The target is the phosphocarrier protein HPr from Actinomycetes.

Target sequence: MAERRVKVGSSVGLHARPANLFCSAAKQQPAKVTIGTADGERGPVDAASILSVMGLGVRSGEEVVLTSSDDADGETAVATLADLLVRDLDSAPA

Starting nanobody, numbered sequentially along the chain: QVQLVESGGGLVQAGGSLRLSCAASGATGPFNVMTWFRQAPGKEREFVAAVFEDPSITTYLPSVKGRFTISRDNAKNTVYLQMSSLKPEDTAVYYCGGELSSGGNKYGSDVYWGQGTQVTVSS

Here is the predicted structure of the unmutated complex.
Amino acid sequence: MAERRVKVGSSVGLHARPANLFCSAAKQQPAKVTIGTADGERGPVDAASILSVMGLGVRSGEEVVLTSSDDADGETAVATLADLLVRDLDSAPA
Amino acid sequence: QVQLVESGGGLVQAGGSLRLSCAASGATGPFNVMTWFRQAPGKEREFVAAVFEDPSITTYLPSVKGRFTISRDNAKNTVYLQMSSLKPEDTAVYYCGGELSSGGNKYGSDVYWGQGTQVTVSS
Repeated sequence: MAERRVKVGSSVGLHARPANLFCSAAKQQPAKVTIGTADGERGPVDAASILSVMGLGVRSGEEVVLTSSDDADGETAVATLADLLVRDLDSAPA
Repeated sequence: QVQLVESGGGLVQAGGSLRLSCAASGATGPFNVMTWFRQAPGKEREFVAAVFEDPSITTYLPSVKGRFTISRDNAKNTVYLQMSSLKPEDTAVYYCGGELSSGGNKYGSDVYWGQGTQVTVSS
């Protein structure tokens, strides 16, 4: 299984706007990705499902695990989504 | 036209049980996920539980895990929430949510909400 562990960089966690951006990106990946909290308490859920991703209640700085198929498509998918999650997607600070 | 209609809410004493139902109509296929959210007065809408097309795959808000059980009946296109050991803090309007693909899995998803059903837990 392709797997990436990443701490969420969004200042508000994975809610509302950051969740929409993440889920939209997940729908564009070449392979299906699941996301869950690293402690295993929540998820895994389909990364493309906005209702499920919001339902994880992931907070800023919380570590999540992205998982996909064990092939080039899966590796690309988890890497792309992990890079997105480390950013502060809801940041508008100057 | 997709409609979600919740039922089964009501007034119950603490420690009691209720079973919520949410019937879906007008959908052209099964929902990718069906959910329950709740909203208490003056608070934000809070995730409670979700069940996927594979009904063995479920997730729960930690504070309700072990007390609430989500399930779905694909033949009836209906999702249920069995609530047990109810507490006054469970008092809220419970909303059913459903997610469909917008004409295919390659595009955005359509999210539908029901009108909500009131659950009141007295102490």

All structures and binding changes described here come from a computational model, not from measurement.

The first step is V111->S in the binder's CDR3, where the valine rests against the target's L51. Predicted binding is essentially unchanged, and the starting design remains the running best. The model cannot place the variant reliably, so contacts do not explain why a small polar residue is tolerated here.

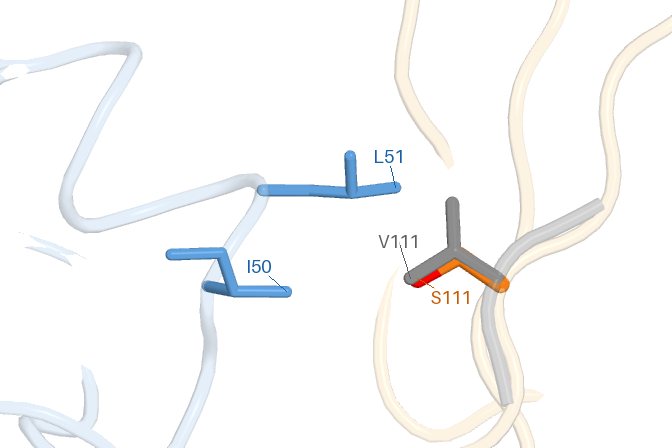
V111->S is laid onto the earlier pose near target I50 and L51, with the old side chain gray, the new one orange and target residues blue. Dashes in these pictures mark polar contacts in a single prediction; a bond that most other predictions lack is treated as absent in the text.

Next, V111->I enlarges the same valine beside target L51. Predicted affinity stays about level, and the mutation is not kept. The pose shifts and the isoleucine reaches both I50 and L51 of the target, but this extra hydrophobic contact brings no clear gain.

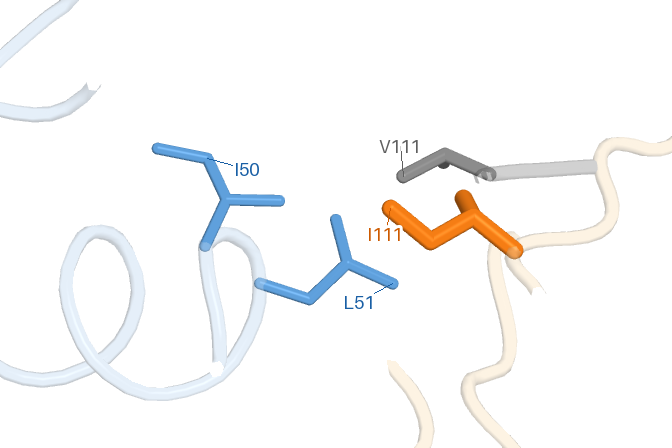
V111->I is shown with target I50 and L51.

In CDR1, V33->F replaces another binder valine that lies against target L51. Predicted binding is reduced, so V33 stays. No dependable pose emerges, though a plausible reading is that the ring is too bulky for the space beside the target's leucine.

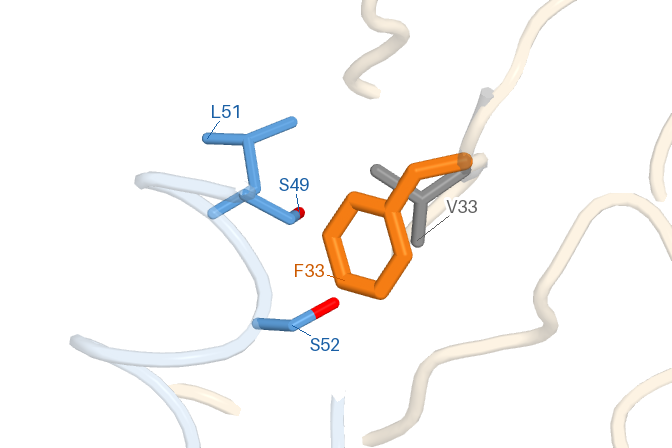
V33->F is laid onto the earlier pose beside target S49, L51 and S52.

G108->S adds a side chain to a CDR3 glycine that only grazes target K27. Predicted affinity hardly moves, and the running best is still the starting design. The serine finds no lasting partner. The pose shifts so that binder F47 meets target M54, while binder T59 touches target R42 and hydrogen-bonds to the backbone of G55, all without net benefit.

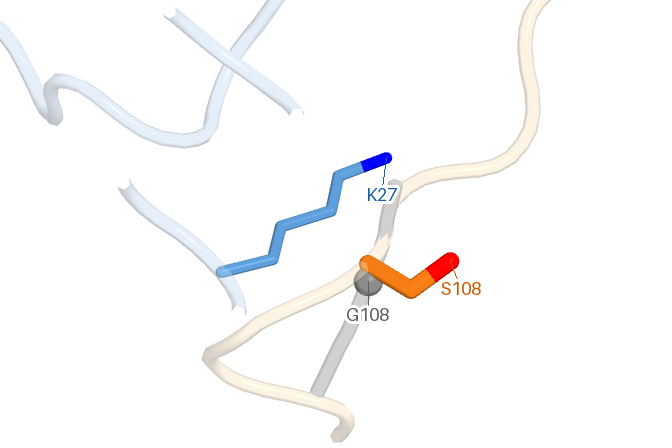
G108->S is shown near target K27, with the old binder laid onto the new pose.

The next step, E99->M, changes a CDR3 glutamate that hydrogen-bonds to target S49 and to the backbone of I50 and L51, and also lies against S49 and L51. The mutation is predicted to destabilize the complex and is dropped. The variant has no reliable pose. Target I50 and L51 begin a helix, where exposed backbone NH groups suit a carboxylate, and methionine probably cannot satisfy them.

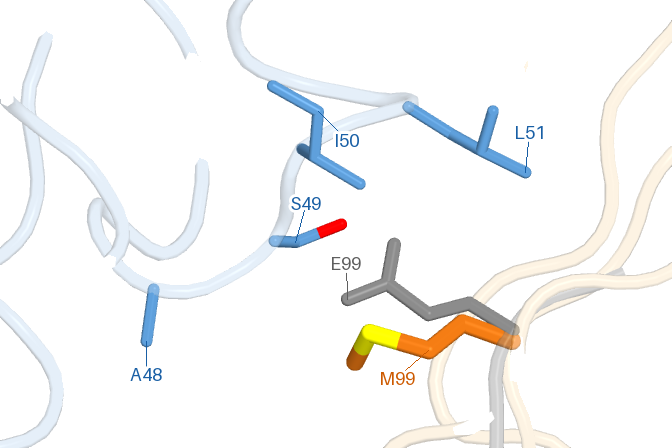
E99->M is laid onto the earlier pose with target A48, S49, I50 and L51.

G98->M and S109->H come together in CDR3, where the glycine brushes target L51 and the serine hydrogen-bonds to target K27. Predicted binding is improved, and the double mutant becomes the running best. In a shifted pose, binder H109 hydrogen-bonds to target D46 and leans on S49, and binder T59 touches target R42. Binder M98 still only skims L51. The longer reach at position 109 may be what helps, but this step cannot separate the two mutations.

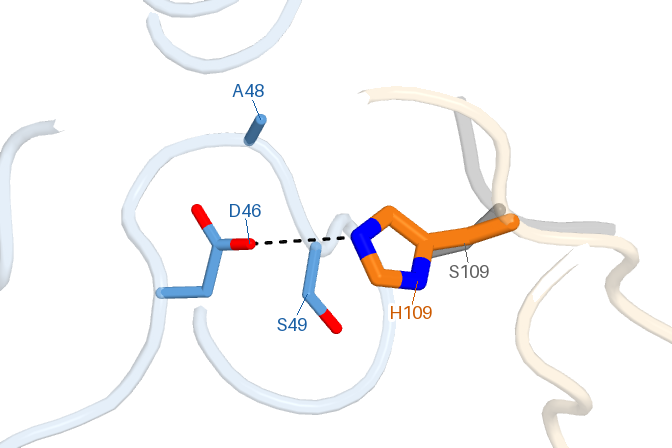
S109->H is shown with target D46, A48 and S49, with the old binder laid onto the new pose.

On this background, E99->Y replaces the glutamate that hydrogen-bonds to target S49 and the L51 backbone. Predicted affinity falls sharply, and E99 is retained. The model settles on no convincing pose. Tyrosine can hydrogen-bond, but its large neutral ring is likely a poor substitute for a carboxylate at the helix end.

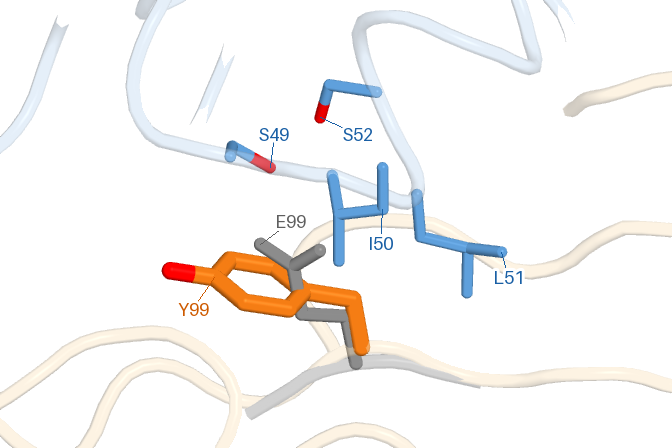
E99->Y is laid onto the earlier pose among target S49, I50, L51 and S52.

Y107->K swaps a CDR3 tyrosine that lies against target K27. Predicted binding is about the same, and the running best keeps its tyrosine. The lysine makes no persistent contact with the target, which suggests that the ring contributes little in this design.

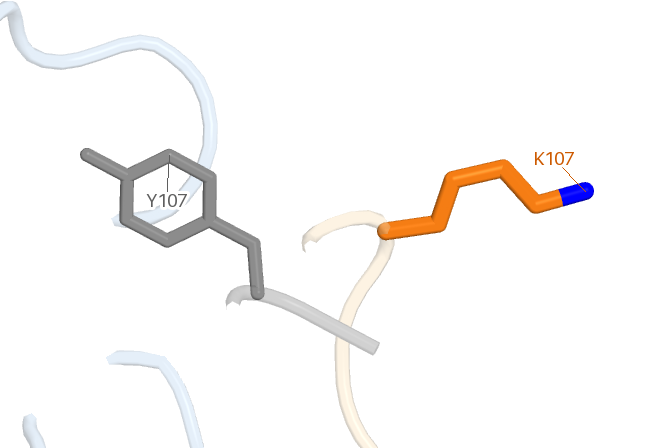
Y107->K is shown with the old binder laid onto the new pose and no target residue close enough to draw.

The following step pairs N32->Y in CDR1 with H109->M in CDR3. The asparagine has no stable target contact, while the histidine hydrogen-bonds to target D46 and touches S49. Together they are predicted to stabilize the complex, and both enter the running best. Binder Y32 hydrogen-bonds to the backbone of target D46 and lies against D46 and S49. Binder M109 spreads over target D46, A48 and S49, and its backbone hydrogen-bonds to K27. Elsewhere, binder Y107 gains target A31 and K32, binder V111 gains I50, and binder T59 loses R42. Fuller coverage of the target loop around D46 is a likely reason, though neither mutation can be credited alone.

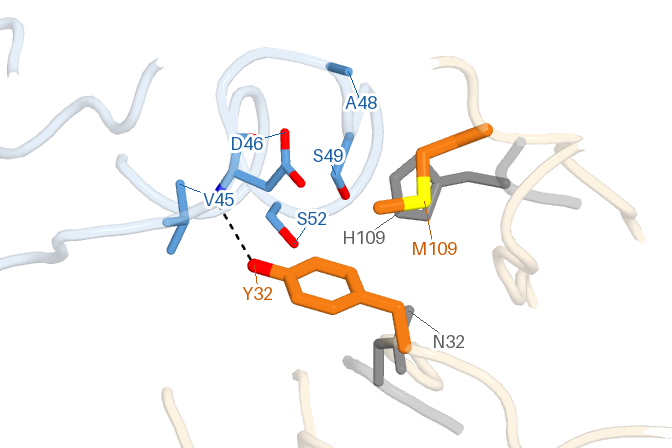
N32->Y and H109->M are shown with target V45, D46, A48, S49 and S52.

E99->L puts a branched hydrocarbon in place of the glutamate bonded to target S49 and the I50 and L51 backbone. Predicted affinity is much lower, and the mutation is discarded. No trustworthy pose is found. Leucine might seem to suit these hydrophobic neighbors, but it would leave their backbone without a polar partner.

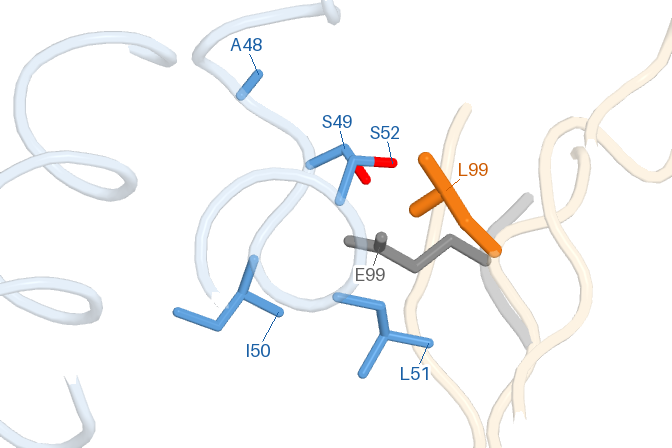
E99->L is laid onto the earlier pose beside target A48 through S52.

F52->Y and E99->T are tried together. The binder's F52, in CDR2, sits against target V45 and S52, while E99 holds target S49 and the adjoining backbone. Predicted binding is greatly reduced, and neither is carried forward. The variant cannot be positioned with confidence. Losing the glutamate could account for this, given the earlier substitutions there, so the effect of F52->Y remains unknown.

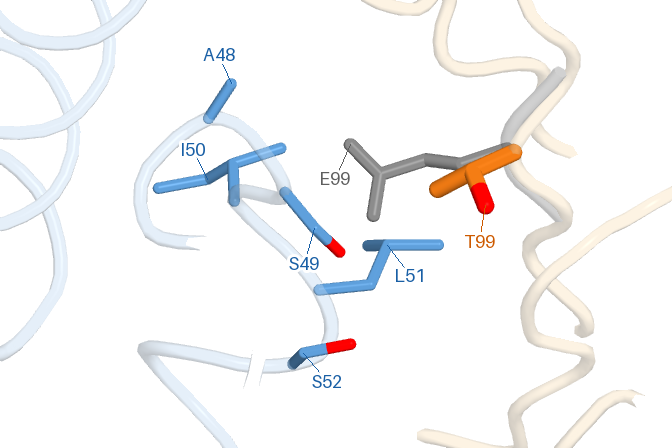
E99->T is laid onto the earlier pose with target A48 through S52.

Y107->L replaces a binder tyrosine that now lies along target P30, A31 and K32. Predicted affinity falls, leaving the running best as it is. The leucine keeps no regular contact, and binder M109 loses touch with target D46. Unlike in the lysine step, the tyrosine here has a loop contact to lose, which may explain the cost.

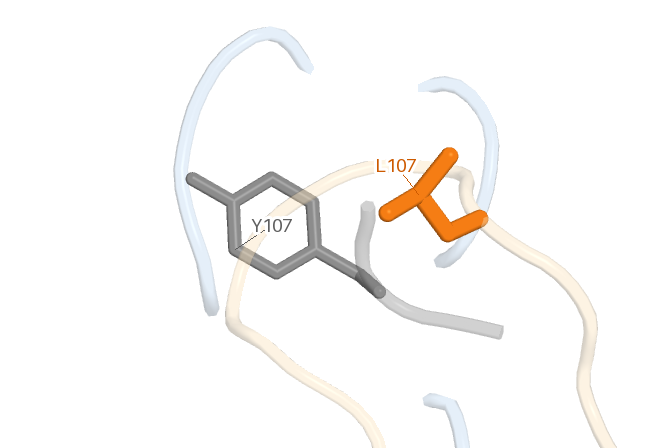
Y107->L is shown with the old binder laid onto the new pose and no target residue near enough to draw.

V111->L changes the binder valine that now touches target I50 and L51. Predicted affinity rises, and L111 joins the running best. The leucine meets the same residues, so the contacts alone do not explain the gain. Its shape may fit better, since serine and isoleucine made no clear difference, although they were tried on the starting design.

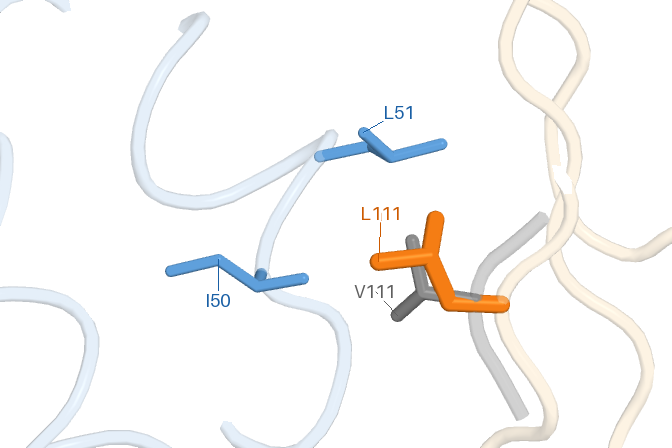
V111->L is shown against target I50 and L51.

Y32->G strips away the binder side chain that hydrogen-bonds to the backbone of target D46 and rests on D46 and S49. This is predicted to destabilize the complex severely, so Y32 stays. The model gives no reliable pose. Glycine offers neither ring nor hydroxyl, and either loss could be responsible.

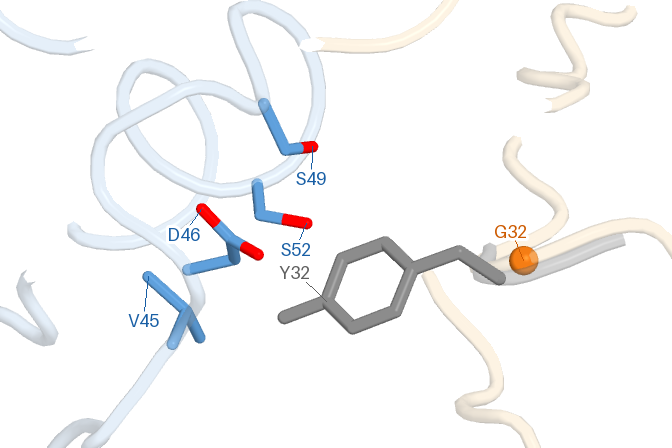
Y32->G is laid onto the earlier pose near target V45, D46, S49 and S52.

Y32->F removes only the hydroxyl from the same tyrosine, which contacts target D46 and S49. Predicted affinity is far lower, and the running best is unaltered. The phenylalanine still touches S49, but the D46 contact and its hydrogen bond are gone, and binder M109 loses target D46 and A48. The hydroxyl thus appears to anchor this part of the interface in a way the ring alone cannot.

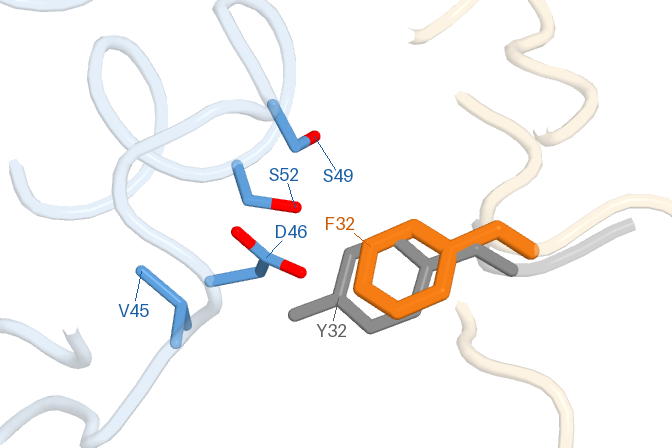
Y32->F is shown with target V45, D46, S49 and S52.

M109->S restores the starting residue where the binder's methionine covers target D46, A48 and S49. Predicted binding is strongly reduced, so M109 is kept. The serine makes only glancing contact with target K27. Binder E99 also loses its hydrogen bond to the L51 backbone, and binder Y107 loses target A31 and K32. The long side chain probably both covers the target loop and steadies the rest of CDR3.

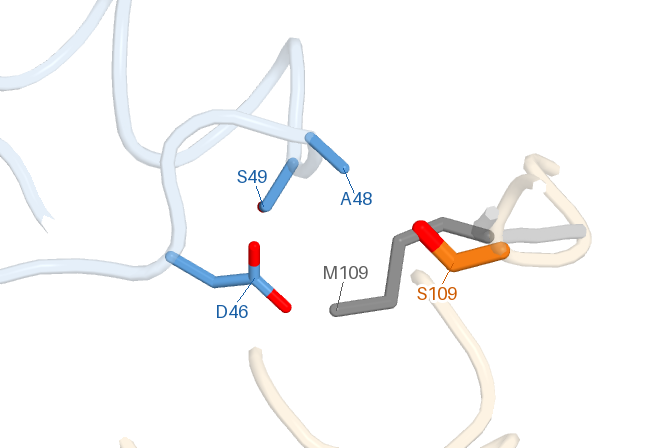
M109->S is shown with target D46, A48 and S49.

M98->A and E99->D shorten neighboring CDR3 residues. The methionine only skims target L51, while the glutamate bonds to target S49 and the I50 and L51 backbone. Predicted affinity falls steeply, and both mutations are set aside. No credible pose results. Aspartate keeps the charge but may be too short to reach the helix end, although the loss of M98 could also contribute.

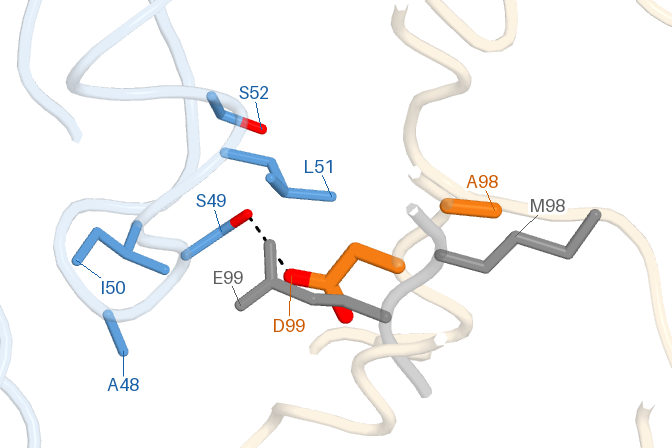
M98->A and E99->D are laid onto the earlier pose near target A48 through S52.

Y107->N replaces the binder tyrosine, which at this stage lies along target Q29, P30, A31 and K32 and hydrogen-bonds to the P30 backbone. Predicted binding is improved, and this variant becomes the running best. The asparagine sits against target K27 and hydrogen-bonds to the backbone of Q29. A compact amide may suit this exposed backbone better than a ring does, whereas lysine and leucine, on earlier backgrounds, made no lasting contact.

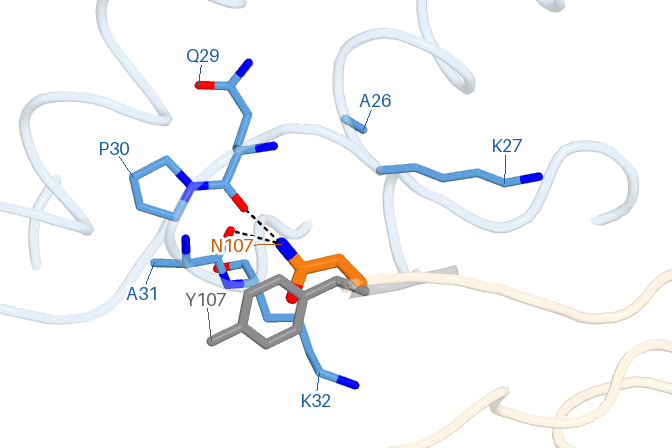
Y107->N is shown with target A26, K27, Q29, P30, A31 and K32.

That design is the best overall. It carries N32->Y, G98->M, Y107->N, S109->M and V111->L, and its predicted affinity is much higher than the starting nanobody's, with moderate confidence in the modelled interface.

Final sequence: QVQLVESGGGLVQAGGSLRLSCAASGATGPFYVMTWFRQAPGKEREFVAAVFEDPSITTYLPSVKGRFTISRDNAKNTVYLQMSSLKPEDTAVYYCGMELSSGGNKNGMDLYWGQGTQVTVSS

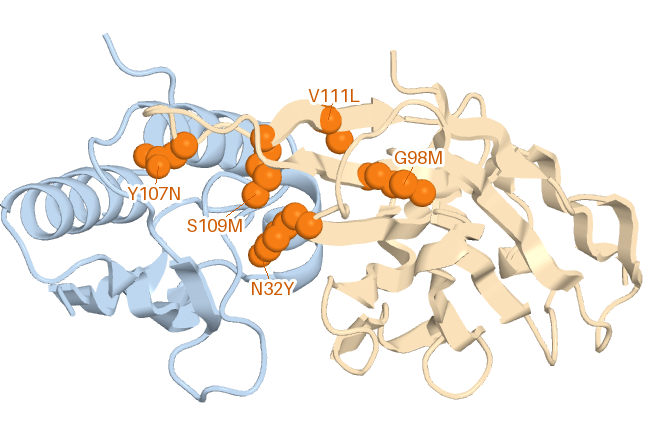
The final complex is shown with the target pale blue, the binder pale orange and the side chains that differ from the start as orange spheres.

For this target, the predictions favor a binder that satisfies exposed backbone while enclosing target L51 in nonpolar side chains. Glutamate at binder position 99 meets target S49 and the helix backbone at I50 and L51, and every variant lacking it has lower predicted affinity. The neighboring target loop favors tyrosine at binder position 32, with its hydroxyl available to the D46 backbone, and a long side chain such as methionine at 109 to cover D46, A48 and S49. Near target K27 and Q29, asparagine is the preferred residue of those tried at binder position 107.

Around target L51, the predictions favor leucine at binder position 111 and valine over phenylalanine at 33. Binder T35, F37 and W113 complete that enclosure, while binder F47 meets target G55 and binder F52 meets target V45 and S52. These positions and M98 were never tested alone, so their individual value is uncertain. The changes to avoid, according to the model, are replacing the binder's E99, removing the hydroxyl at 32, shrinking 109 to serine, and placing phenylalanine at 33 or leucine at 107.